# Reading a minibinder interface on Mycobacterium tuberculosis TB7.3

The target is biotinylated protein TB7.3, or one domain of it: AEDVRAEIVASVLEVVVNEGDQIDKGDVVVLLESMKMEIPVLAEAAGTVSKVAVSVGDVIQAGDLIAVIS

The starting design is a 93-residue minibinder: NEEDAAVTPEERRELRRLQREYRRIVREYRRIAPHASRRLARTFELIARAVRKALEMAAEAEGEAEFLQLLSIIRHLLRLMRFIISLIIAAMQ

The two are predicted to dock like this:
Amino acid sequence: AEDVRAEIVASVLEVVVNEGDQIDKGDVVVLLESMKMEIPVLAEAAGTVSKVAVSVGDVIQAGDLIAVIS
Amino acid sequence: NEEDAAVTPEERRELRRLQREYRRIVREYRRIAPHASRRLARTFELIARAVRKALEMAAEAEGEAEFLQLLSIIRHLLRLMRFIISLIIAAMQ
């Protein structure tokens, strides 16, 4: 299981996964935007996306929950 | 005003350390790239482009706040690159 959390200050550009999706290590969960760069956030565990905690346009801080993989 | 402070010599040394780390990571990737799936290769190369842009921006940044934000982005992206390398290596076994 994994809580996918932001490591940087960014806005959410795209939410790539949906609740219920089966995903693998290395799959992109969201694309973030910071300082005009697109920055992917990757799954570090395989499993089912049980929660998506962010929406496109949200501004997030380091430590904020993005998704849960169970 | 802390936001207007100039980048320190210690912070610039950290940037140079991250540049060296980036180069080591890319060198390792090139050795194992023939074993990478297309998906992992695309993701690695996308992140590598972001690191190069961030390193360039950090080299030109005048303010400490902007510089430190760029360092945090670079550290994050380098961690992801190392993670992808670990996935490629694991798939070879």

The site spans strands and loops of the target. Its hydrophobic middle comprises M35, M37, I39, P40 and L42, with acidic E7, D27 and E44 nearby. The binder meets this surface with helices 2 and 3.

Every structure and binding outcome here comes from computation rather than measurement. Each trial mutates the parent sequence, meaning the best design so far. Below, target residues are labelled as such, and all others belong to the binder.

## Trial 1: I73M

With I73M, the complex is likely slightly tighter than with the starting design. On helix 3, I73 rests against target S34, M35, M37 and I39. Methionine trades target S34 and M35 for target I8, while L46, L77 and F83 gain hydrophobic contacts. Its flexibility may let the helices settle differently. This variant becomes the parent sequence.

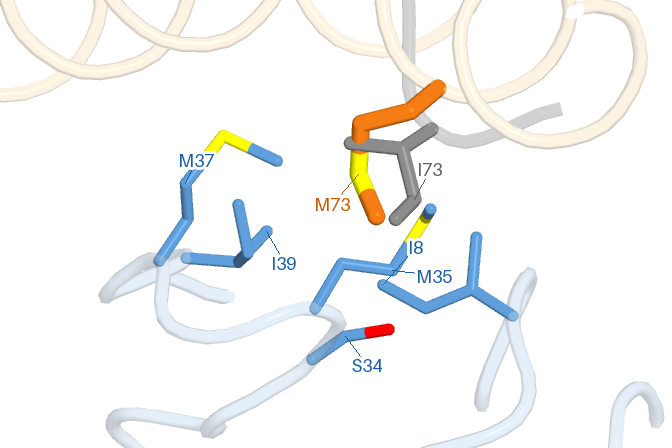
I73M, with the old side chain gray, the new one orange, and target I8, S34, M35, M37 and I39 blue. In every panel, a dashed line is a polar contact in that particular model; the description keeps to bonds found in a majority of the models.

## Trial 2: L46H and A54L

Should the binder carry L46H and A54L, its predicted affinity holds about steady. On helix 2, H46 keeps leucine's contact with target P40 and adds a hydrogen bond to the backbone of target E38. L54, like alanine, meets target M37. The new bond may only repay the cost of stripping water from histidine. Neither mutation is kept.

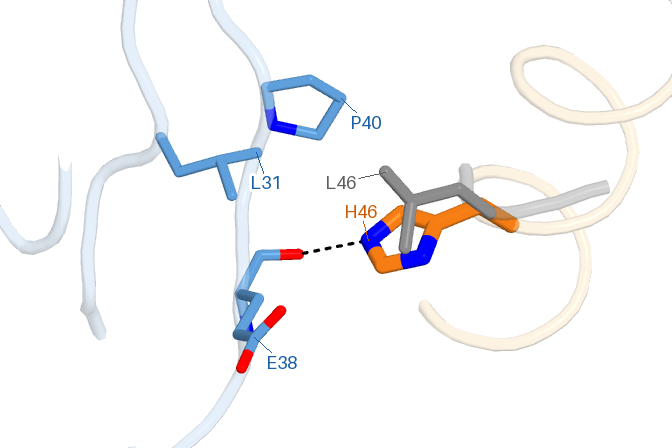
L46H beside target L31, E38 and P40.

## Trial 3: A54L and M73I

The pairing of A54L and M73I is probably a neutral change. I73 recovers target S34 and M35 but leaves target M37, which L54 still touches. L46 and F83 lose hydrophobic contacts, so gains and losses may cancel. The parent sequence stands.

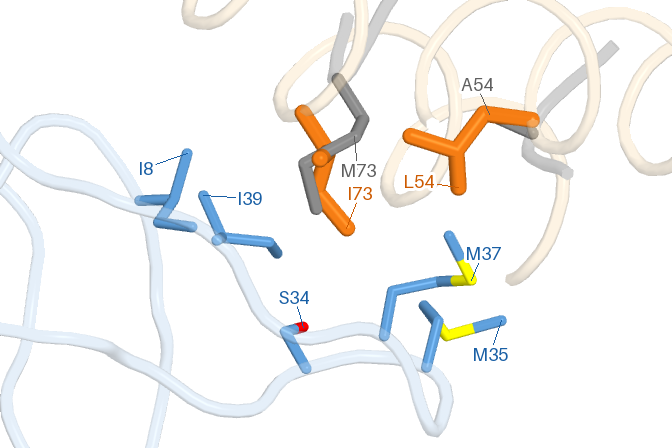
M73I and A54L with target I8, S34, M35, M37 and I39.

## Trial 4: L40H and F83K

With L40H and F83K, the modelled association seems to hold. Position 40 only grazes the target either way. K83 exchanges phenylalanine's packing against target L42 and E44 for a salt bridge to that glutamate, plausibly an even trade. Neither mutation is carried forward.

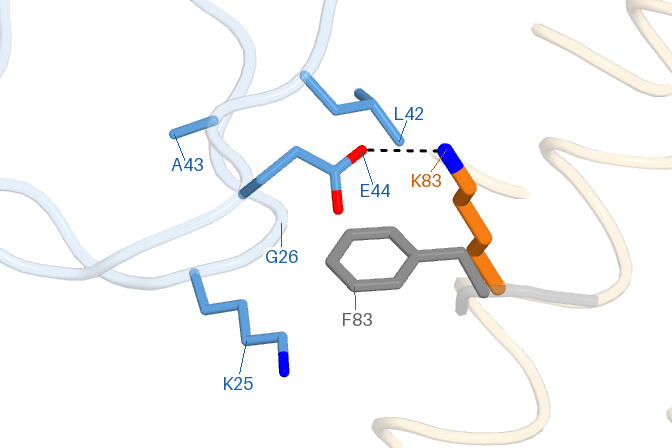
F83K near target K25, L42 and E44.

## Trial 5: K53S

If K53S goes ahead, the variant is expected to roughly match the parent sequence as a binder. Serine still touches target M37 from helix 2, suggesting that lysine's length and charge are dispensable here. The parent sequence keeps K53.

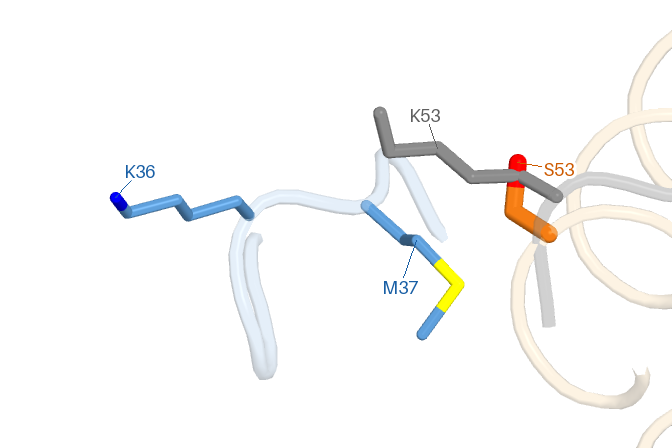
K53S beside target K36 and M37.

## Trial 6: M73V and L77I

Together, M73V and L77I are a predicted loss for binding. The shorter V73 retains target I8 and I39 but no longer reaches target M37, while I77 stays against target I39. Valine may underfill the space, and both new residues are beta-branched, which helices tend to disfavor. Their effects cannot be separated, and both are dropped.

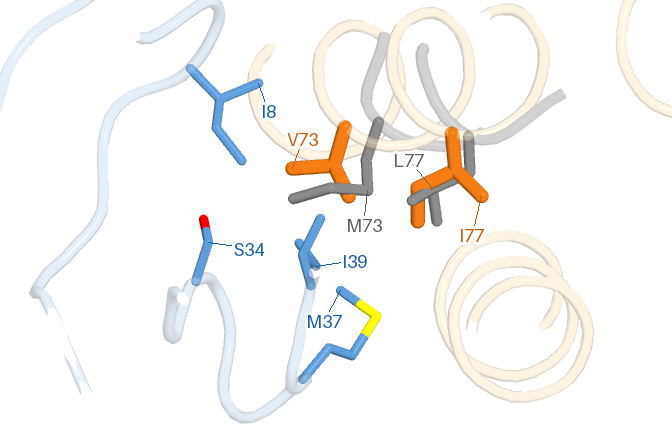
M73V and L77I with target I8, S34, M37 and I39.

## Trial 7: I47M and M73I

The complex bearing I47M and M73I is likely tighter than that of the parent sequence. On helix 2, I47 touches target P40, whereas the longer methionine spans target P40 and L42. I73 regains target S34 and M35, and hydrogen bonds from K53 and Q69 return.

This becomes the parent sequence. Because M73I undoes trial 1, only I47M separates it from the start, so that mutation accounts for the net gain, perhaps by covering more of the hydrophobic strand.

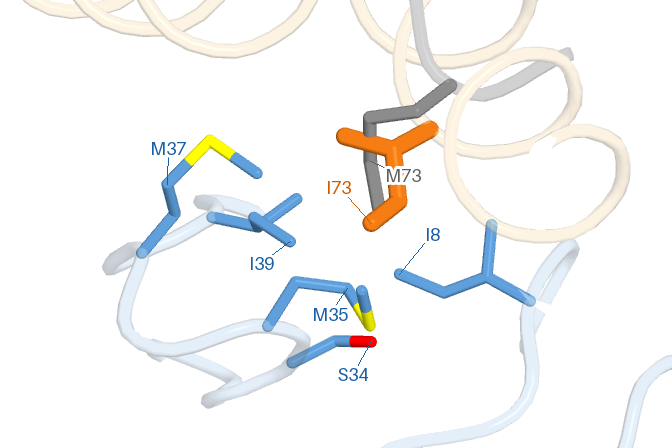
M73I among target I8, S34, M35, M37 and I39.

## Trial 8: A50T and A61M

Should the binder carry A50T and A61M, its computed affinity rises slightly. A50 only brushes target M37 and E38, but threonine sits against that methionine. Loop position 61, previously without a stable contact, now grazes target M35. Extra cover for these methionines may help, though neither mutation is tested alone. Both enter the parent sequence.

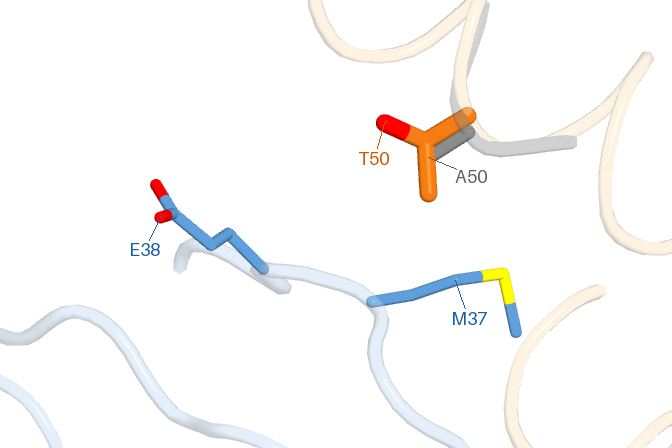
A50T beside target M37 and E38.

## Trial 9: R39K and R79Y

Combining R39K and R79Y probably makes a worse binder. K39 preserves the salt bridge to target D27. On helix 3, R79 forms salt bridges with target E7 and E44, whereas tyrosine only packs against and hydrogen-bonds to the latter. Losing a positive charge between these acids is a plausible cause. Neither mutation is kept.

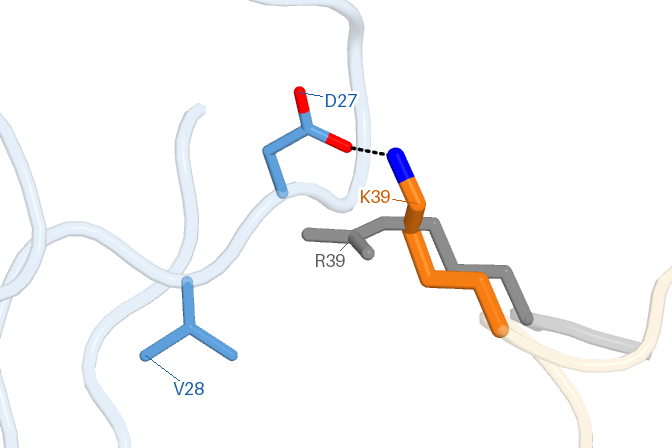
R39K near target D27 and V28.

## Trial 10: M57V and R79K

With M57V and R79K, the modelled association seems to deteriorate. V57 keeps target M37 but gives up target M35. K79 remains positive, yet pairs only with target E7, perhaps because it lacks arginine's broad guanidinium group for also reaching target E44. Either loss could matter, and the parent sequence stands.

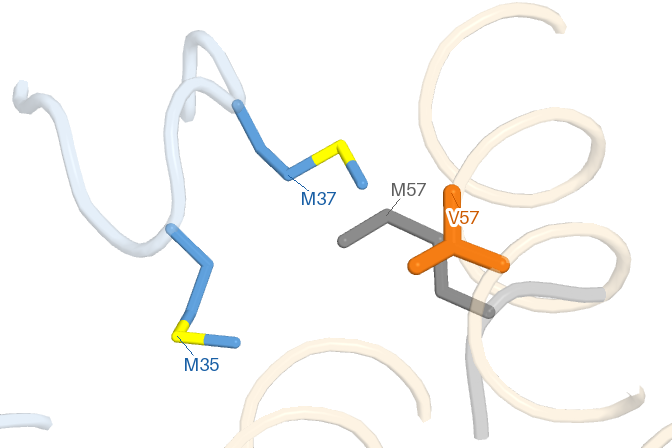
M57V beside target M35 and M37.

## Trial 11: K53Q and R79K

If K53Q and R79K go ahead, the parent sequence is predicted to remain the better binder. Q53 maintains contact with target M37, while K79 again misses target E44. Since position 53 tolerates serine in trial 5, suspicion falls mainly on R79K. Both mutations are set aside.

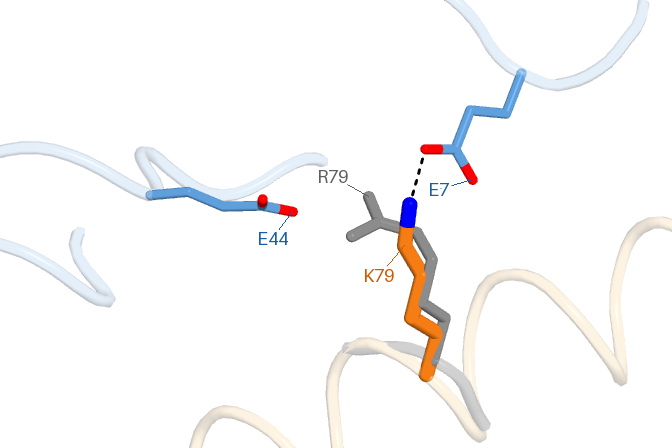
R79K with target E7 and E44.

## Trial 12: L70W and I84R

L70W with I84R is a computed loss for binding. Tryptophan extends position 70's contact from target M35 to target M37 as well. R84 abandons target L42 for a hydrogen bond to the backbone of target G26, and T43 and M47 also lose that leucine. Uncovering it may be costly, although tryptophan's bulk could contribute. Neither mutation is retained.

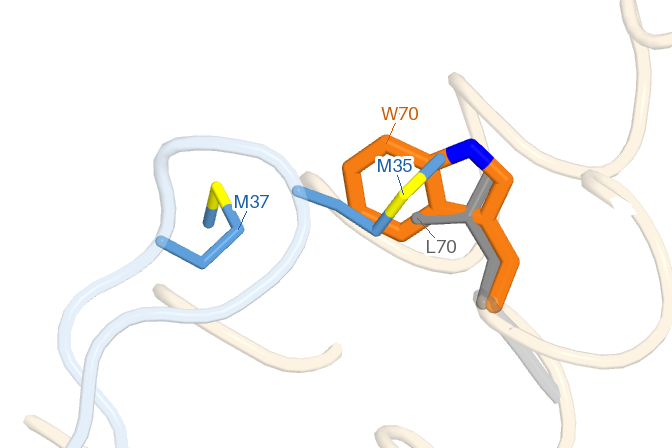
L70W beside target M35 and M37.

## Trial 13: M57A

With M57A, the complex is likely about as tight as with the parent sequence. Alanine loses target M35 and only skims target M37, so methionine's packing here appears to contribute little. This points further toward R79K in trial 10. The parent sequence keeps M57.

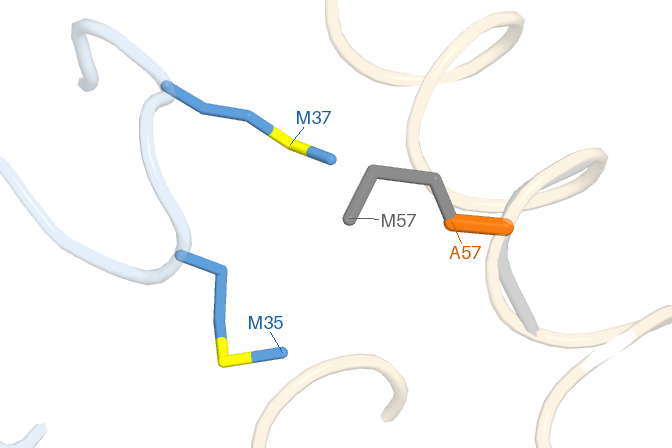
M57A near target M35 and M37.

## Trial 14: R39K and R79H

Should the binder carry R39K and R79H, its predicted affinity falls slightly. K39 again pairs with target D27. Histidine, usually uncharged, replaces R79's salt bridges with packing and a hydrogen bond at target E44, and H76 loses target E7. The contacts do not explain why the drop is milder than with tyrosine. The parent sequence stands.

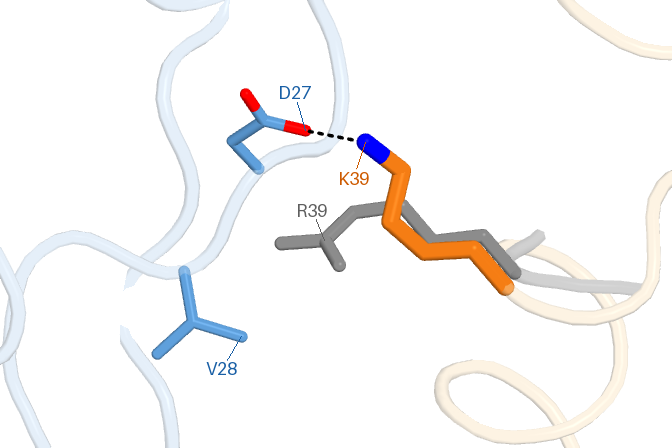
R39K with target D27 and V28.

## Trial 15: L40R and K53R

The combination of L40R and K53R is probably neutral for binding. Position 40 shifts from grazing target G26 to grazing target D24 and K25, and R53 lies against target M37 as lysine does. Neither arginine finds a salt bridge, which may explain the indifference. Neither is kept.

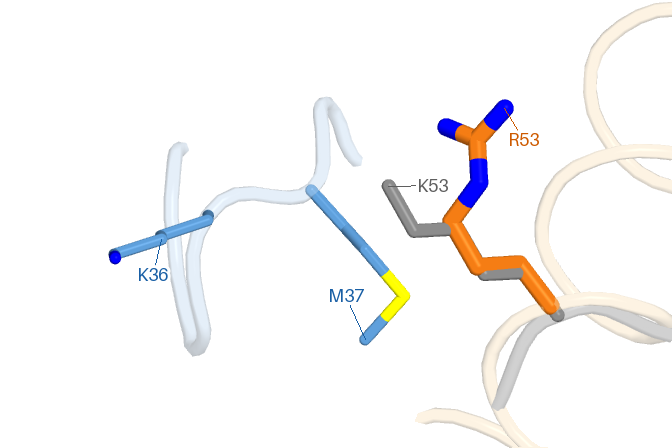
K53R beside target K36 and M37.

## Trial 16: H76M

With H76M, the modelled association seems to weaken slightly. On helix 3, histidine touches target V41 and hydrogen-bonds to target E7 and the backbone of target P40. Methionine lies against target E7, I8, I39 and V41 without those bonds, and the wider packing apparently falls short of replacing them. H76 stays.

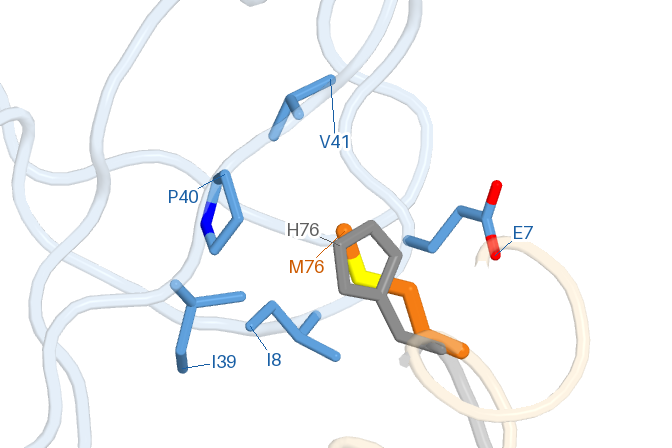
H76M among target E7, I8, I39, P40 and V41.

## What this target wants

The best design overall comes from trial 8: NEEDAAVTPEERRELRRLQREYRRIVREYRRIAPHASRRLARTFELMARTVRKALEMAAEMEGEAEFLQLLSIIRHLLRLMRFIISLIIAAMQ

It differs from the start by I47M, A50T and A61M. It ranks far above the start in predicted binding, and its interface is modelled with confidence.

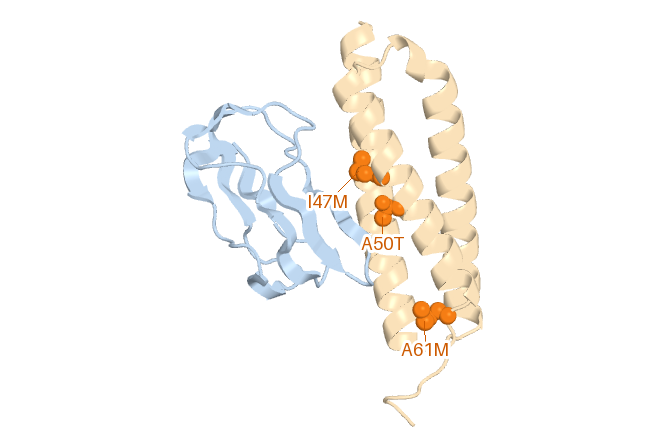
The final complex, with the target pale blue, the binder pale orange and side chains that differ from the start as orange spheres.

The predictions favor hydrophobic cover across the middle of the site. Methionine at 47 spans target P40 and L42, with L80 and I84 also meeting that leucine. Isoleucine or methionine at 73 suits the surface around target M37 and I39, and T50 with M61 adds a little near the target's methionines.

Around this core, they favor specific polar partners: histidine at 76 for its hydrogen bonds, and arginine at 79 between target E7 and E44, although the latter inference rests on paired mutations. Position 39 pairs with target D27 through either positive side chain tried. Positions 40, 53 and 57 appear more tolerant.

The predictions argue against replacing R79, removing H76's hydrogen bonds, combining V73 with I77, or combining bulky W70 with charged R84.